# Side-chain swaps in a nanobody designed against a type II PCP

Target, a type II peptidyl carrier protein (PCP) from Actinomycetes: MSTVSDTAAGSSLEEKVTRIWTGVLGTSGEEGATFIELGGQSVSAVRIATRIQEELDIWVDIGVLFDDPDLPTFIAAVVRTADAAGGEGSGTQ

Starting nanobody (VHH): QVQLQESGGGLVQAGGSLRLSCTTSGRTDRILLLSWFRQAPGEEREFVGAILGGNDRTDYADSVKGRFTISRDNAKNTFYLQMNSLKTEDTAVYYCAAFVPSDEDPRELDVYWGQGTQVTVSS

Modelled complex:
């Protein structure tokens, strides 16, 4: 039975990803800025991916960050990763 | 604190193999993620791969997927980078790193580094 609607999960996930991104990169809220423009580098990418794994249980490919996304692009990648993995347990918790 | 020491670097011909080791000591129970990075002269330090401290899940940079494998022996406090099918562009100083929650804010990660080991791949 998988009739549970989790209408807030996308916005909650997006808010959590935003908080992690902002926390690691230390942004002042500049819109449109990309990972590298915000000072991102290999260690920053690992920090972001590690926090996403630990806090959200989502295994995002670290290589996504090396494609130099802006925040909306990165959020979309995390959501796609969660949807692919979450097919196993979508809607739990 | 966490201390890390790399070993196993050297000179190898292209197509060859080499295994690096990283021995961890100190407060190793707090490590969330162990990782290998590398740095060639004039370049930024580059992610190679990682192993999650709790369940041995691994992730790799695209440039090394299928050629490099990370493994761990917890009894020895050691993790490894097995490098196969080496290419000249793999030439770099290789560093192991431990990512550990900060005491002041556990949502932040401190990074502890080894001193590095040179890998040189000759054509």
């Amino acid at each position: 039975m998988s009739t549970v609607s989790d209408t807030a999960a996308g916005s909650s996930l997006e808010e959590k990803v935003t908080r992690i991104w902002t926390g690691v990169l230390g942004t002042s809220g500049e819109e449109g800025a990309t990972f590298i423009e915000l000072g991102g580098q290999s260690v920053s990418a690992v920090r972001i991916a590690t926090r996403i794994q630990e806090e959200l249980d989502i295994w995002v490919d670290i290589g996504v960050l090396f494609d130099d996304p802006d925040l909306p692009t990165f959020i979309a990648a995390v959501v796609r990763t969660a949807d692919a993995a979450g097919g196993e347990g979508s809607g739990t918790q | 604190q966490v201390q890390l020491q790399e070993s196993g670097g050297g000179l190898v011909q292209a197509g060859g193999s080499l295994r690096l080791s990283c021995t961890t000591s100190g407060r190793t129970d707090r490590i969330l993620l162990l990782s290998w990075f590398r740095q060639a002269p004039g370049e930024e330090r580059e992610f190679v791969g990682a192993i999650l401290g709790g369940n041995d899940r691994t992730d790799y940079a695209d440039s090394v997927k299928g050629r490099f494998t990370i493994s761990r022996d917890n009894a020895k406090n050691t993790f490894y980078l097995q490098m196969n099918s080496l290419k000249t562009e793999d030439t770099a100083v290789y560093y192991c790193a431990a990512f550990v929650p900060s005491d002041e804010d556990p949502r932040e990660l401190d990074v502890y580094w080894g001193q590095g080991t040179q890998v040189t791949v000759s054509s």

The site was largely helical, with a nonpolar patch (target V43, V46, I62 and F66), a polar stretch (target R47, T50, R51 and E54) and a loop bearing target W59. The binder's framework covered much of the patch, CDR1 and CDR3 met the polar stretch, and CDR2 lay against the loop. Numbering is sequential along each chain and follows no antibody scheme.

All structures and binding changes were computed, and none was measured. Each round was compared with the parent sequence, the best design up to that point.

1. L52N and L109F together left predicted binding about the same. In CDR2, N52 lay against target W59 as leucine had. In CDR3, F109 kept the backbone hydrogen bond to target R47 and the packing against T50 and R51, although neither it nor binder F99 still packed against R47. The swaps were not retained.

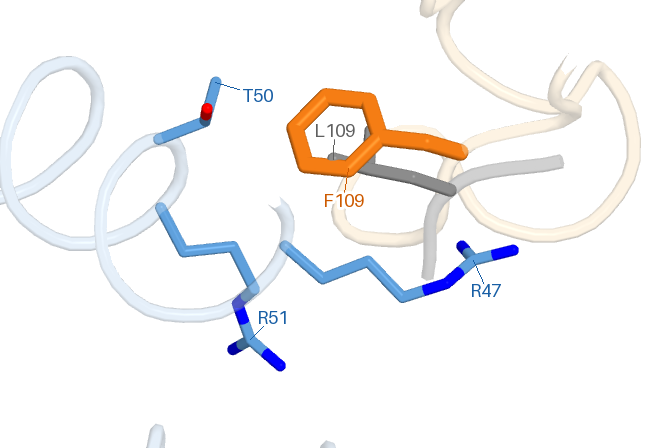
L109F beside target R47, T50 and R51, with the old side chain in gray, the new one in orange and target residues in blue. These views use one predicted model apiece and draw its polar contacts as dashes; the description keeps to bonds found in a majority of the models.

2. R57M, R107Y and V111W were predicted to impair binding severely. In the parent sequence, binder R57 rested on target W59, R107 made a backbone hydrogen bond to target R51, and V111 grazed target V43 and R47. The variant could not be placed reliably, so its contacts offered no explanation.

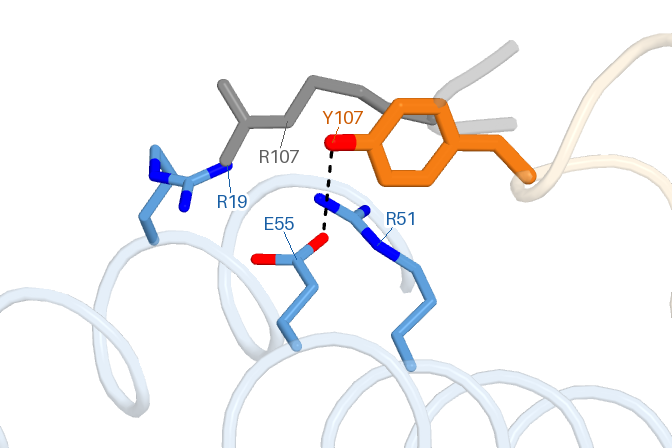
R107Y with target R19, R51 and E55.

3. With L32H and L52M, predicted affinity was essentially unchanged. H32 in CDR1 preserved leucine's packing against target E54 and added a hydrogen bond to it. M52 stayed on target W59, whose backbone gained a hydrogen bond from binder R57. These extra bonds brought no net advantage, and the parent sequence stood.

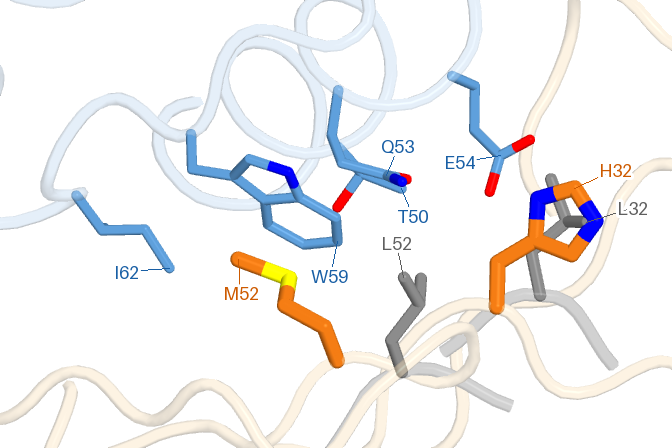
L52M and L32H among target T50, Q53, E54, W59 and I62.

4. R107W alone gave a predicted loss. The CDR3 arginine had sat near the like charges of target R19 and R51, but it had also packed against R51. The variant's binding geometry was uncertain. Tryptophan may have been too bulky here to profit from removing the repulsion.

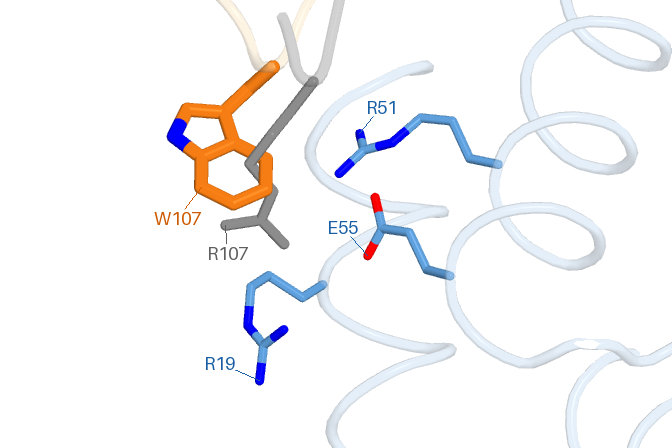
R107W overlaid on the parent pose, with target R19, R51 and E55.

5. Predicted affinity was much lower with R57M and L109W. The swaps replaced the arginine lying on target W59 and the leucine nestled among target R47, T50 and R51. No dependable complex emerged, and this round could not separate the two effects.

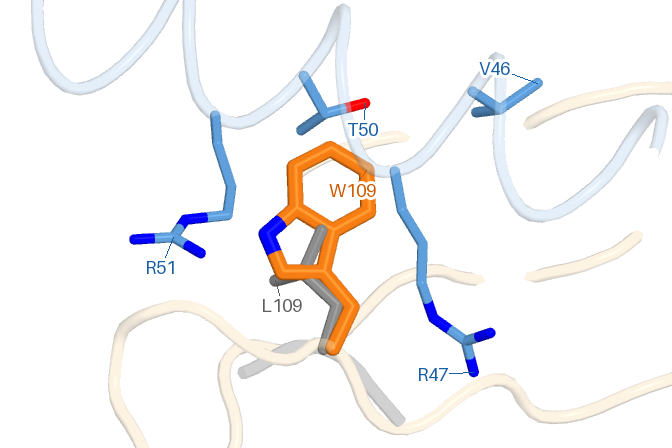
L109W overlaid on the parent pose, with target V46, R47, T50 and R51.

6. L109Y was predicted to diminish binding sharply. Leucine suited the nonpolar parts of target R47, T50 and R51, since arginine offers a hydrocarbon stalk beneath its charged tip. The tyrosine variant had no reliable placement. As phenylalanine was tolerated in round 1, the added hydroxyl may have lacked room or a bonding partner.

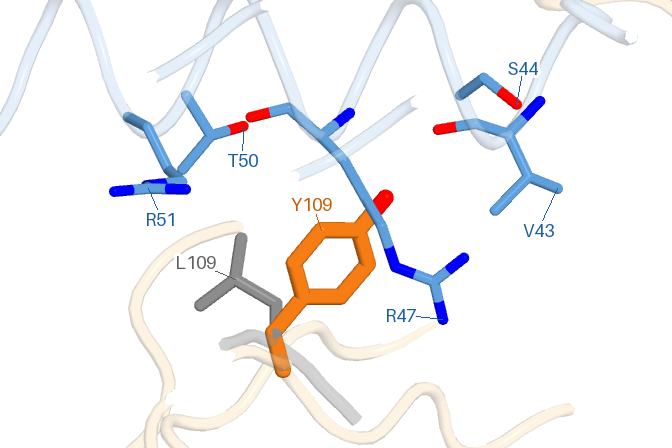
L109Y overlaid on the parent pose, with target V43, S44, R47, T50 and R51.

7. L109W by itself produced a large predicted loss. Its contacts could not be assigned with confidence, but the indole was plausibly too large for leucine's place against the target helix. This swap could therefore have accounted for round 5 without any contribution from R57M.

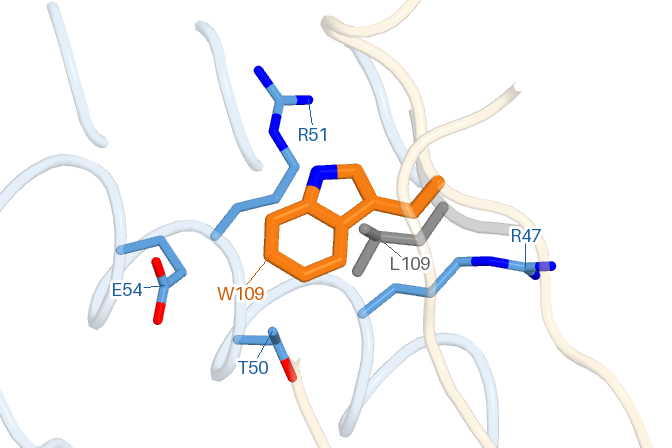
L109W overlaid on the parent pose, with target R47, T50, R51 and E54.

8. L33Y was predicted to impair binding greatly. The CDR1 leucine had lain against target V46 and T50, and no trustworthy pose was found with tyrosine. A long, rigid ring probably fitted poorly so close to the helix.

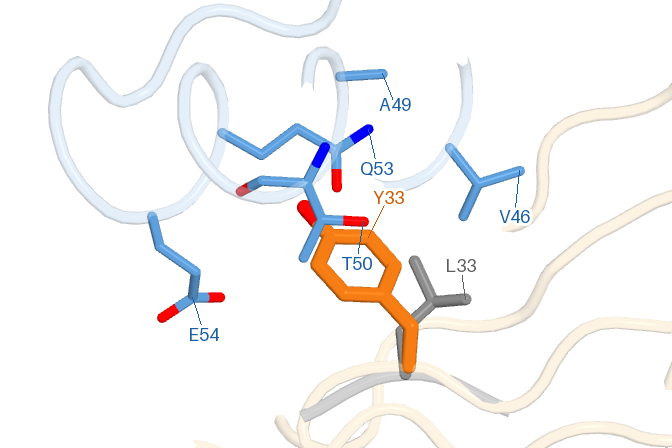
L33Y overlaid on the parent pose, with target V46, A49, T50, Q53 and E54.

9. L52F was predicted to improve binding. Where leucine had touched only target W59, phenylalanine also reached Q53 and I62. Nearby, binder N55 packed against target W59 and binder R57 hydrogen-bonded to its backbone, although binder D62 approached the like charge of target D67. The aromatic ring apparently filled this space better than leucine, asparagine or methionine. F52 entered the parent sequence.

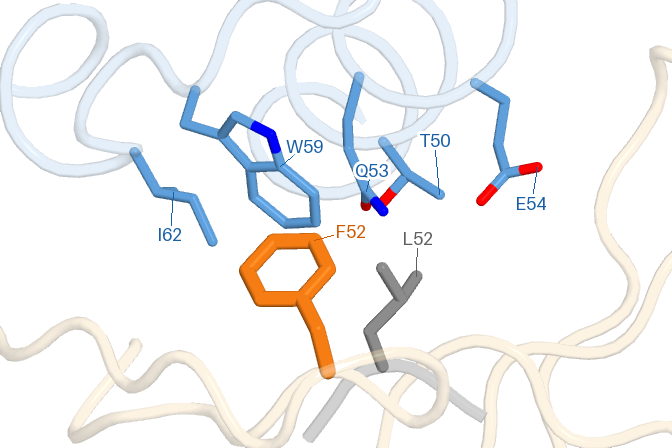
L52F with target T50, Q53, E54, W59 and I62.

10. F99G with V111A brought a large predicted loss. In CDR3, F99 had covered target V43 and V46, whereas V111 made only glancing contact. Removal of the ring from the nonpolar patch was the likelier cause, perhaps with added flexibility from glycine, but the swaps were not separated and the pose was unresolved.

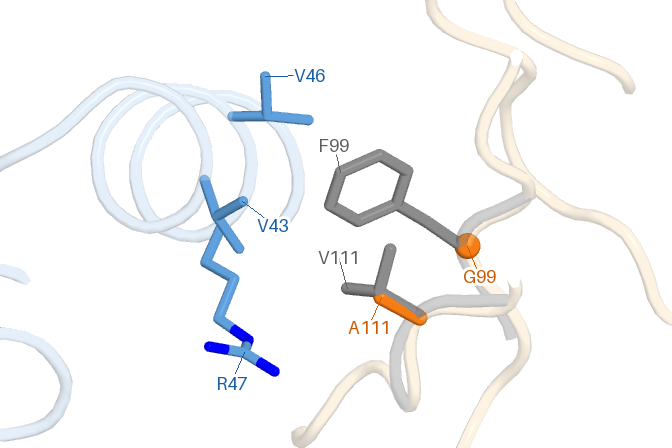
F99G and V111A overlaid on the parent pose, with target V43, V46 and R47.

11. L32K and G54R were predicted to boost binding. K32 retained the packing against target E54 and added a salt bridge to it. Binder R54, replacing a glycine with no consistent contact, formed salt bridges with target E54 and D57 and lay against target W59. Both positive side chains seemed to complement this acidic edge, and both were carried forward.

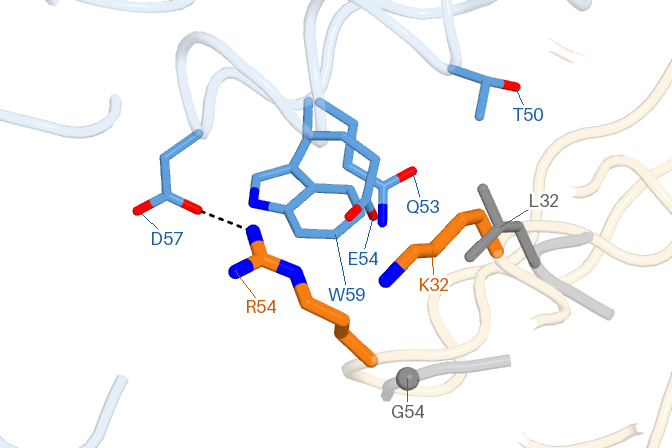
L32K and G54R with target T50, Q53, E54, D57 and W59.

12. Predicted affinity was lower after R54F, R57K and F99L. F54 gave up the salt bridges and only brushed target Q53 and W59. K57 still rested on target W59 but lacked arginine's hydrogen bond to its backbone. L99 kept target V46 and R47 while exchanging V43 for T50. Any of these changes could have contributed.

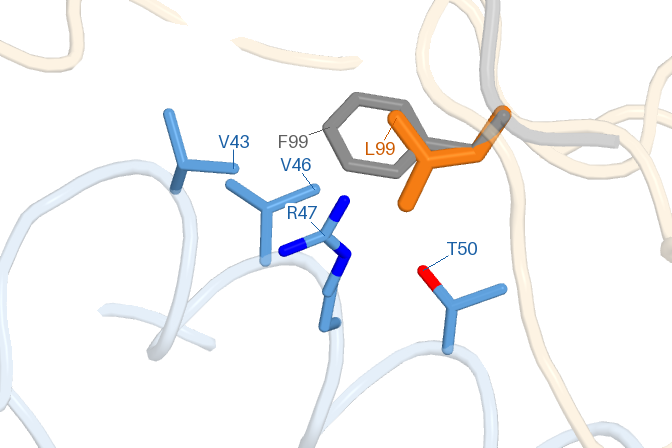
F99L with target V43, V46, R47 and T50.

13. R54N and D59W yielded a predicted gain. Binder D59 had hydrogen-bonded to the backbone of target I62 but sat near the like charge of target D61. The new tryptophan removed that pairing, packed against target A49, W59 and I62, and hydrogen-bonded to the backbone of target V60. Binder N54 lost arginine's salt bridges and made no lasting contact, which suggested, without isolating it, that tryptophan supplied the benefit. Both swaps passed into the parent sequence.

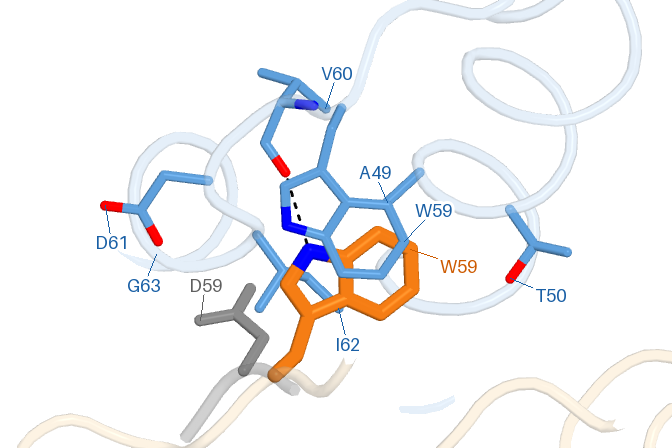
Binder D59W with target A49, W59, V60, D61, I62 and their neighbors.

14. R107F with V111T was predicted to diminish binding. F107 lay against target E54 and E55, escaping the repulsion from target R51 but losing the backbone hydrogen bond to it. T111 gained a hydrogen bond to target R47, while binder D62 again neared target D67. An aromatic ring seemed a poor match for the charged surroundings of position 107, in keeping with round 4.

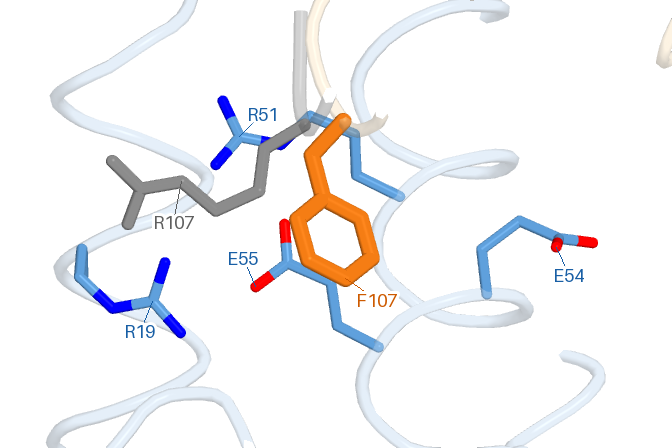
R107F with target R19, R51, E54 and E55.

15. With L33T, N54R and R107S, predicted affinity was higher. Binder L33 had by now only skimmed the helix, whereas T33 packed against target T50 and hydrogen-bonded to it. R54 restored the salt bridges to target E54 and D57. S107 kept the backbone hydrogen bond to target R51 without placing a positive charge beside it, and binder L109 regained its packing on R51. Each swap plausibly helped, and all three were retained.

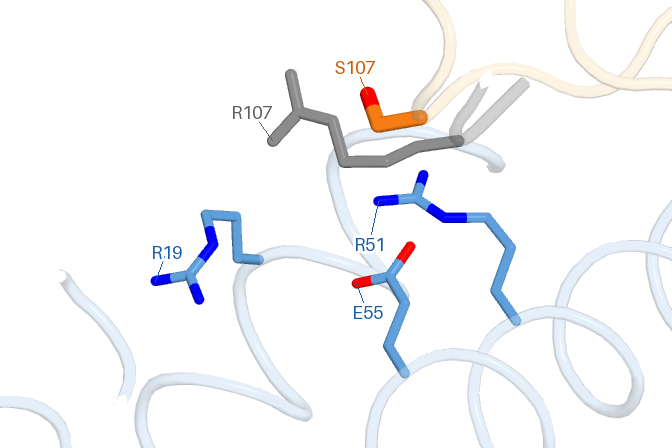
R107S with target R19, R51 and E55.

16. A large predicted loss followed K32N and L109E. N32 held target E54 by a hydrogen bond in place of lysine's salt bridge and packing. E109 made no stable contact, even though leucine's partners had included the positively charged target R47 and R51. CDR3 appeared to shift, with P106 meeting target G23, R47 and R51 and S107 losing its backbone bond. Nonpolar fit probably mattered more than opposite charge at position 109.

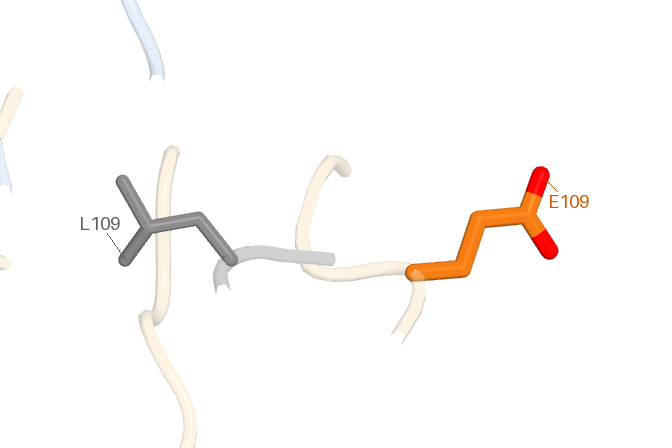
L109E with the parent binder overlaid on the variant's pose, and no target residue near enough to draw.

17. F99Y, E108W and V111W were predicted to impair binding markedly. Y99 left target V43 and V46 for T50 while keeping R47, and W111 took over the surface that F99 had covered. W108 found no steady partner, where glutamate had grazed target G23. Binder R54 lost its salt bridge to target D57, and S107 its bond to target R51. The added bulk may have displaced contacts across the interface.

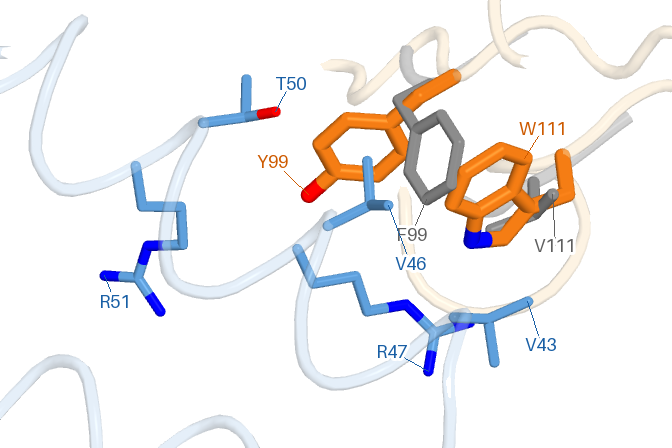
F99Y and V111W with target V43, V46, R47, T50 and R51.

The best design came from round 15. It differed from the start by L32K, L33T, L52F, G54R, D59W and R107S, and its predicted affinity was much higher.

Final nanobody: QVQLQESGGGLVQAGGSLRLSCTTSGRTDRIKTLSWFRQAPGEEREFVGAIFGRNDRTWYADSVKGRFTISRDNAKNTFYLQMNSLKTEDTAVYYCAAFVPSDEDPSELDVYWGQGTQVTVSS

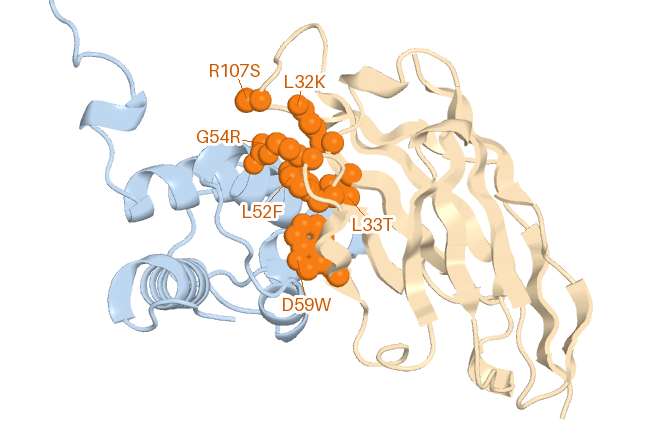
The final complex, with the target in pale blue, the binder in pale orange and side chains that differ from the start as orange spheres.

Overall, the predictions favored a nonpolar core with matched charges at its edge. Binder F52 and W59 supplied aromatic packing around target W59 and I62, while binder F99 and framework F37, F47 and W113 covered the surface around target V43 and V46. Long, positive side chains at binder positions 32 and 54 suited the acidic edge formed by target E54 and D57. Against target R47, T50 and R51, compact residues were preferred: threonine at 33, serine at 107 and leucine at 109. Among the retained swaps, only L52F was tested alone.

The predictions argued against tyrosine at binder position 33, aromatic rings at 107, and tyrosine or tryptophan at 109. On the weaker evidence of combined swaps, they also disfavored glutamate at 109, tryptophan at 111 and replacement of F99.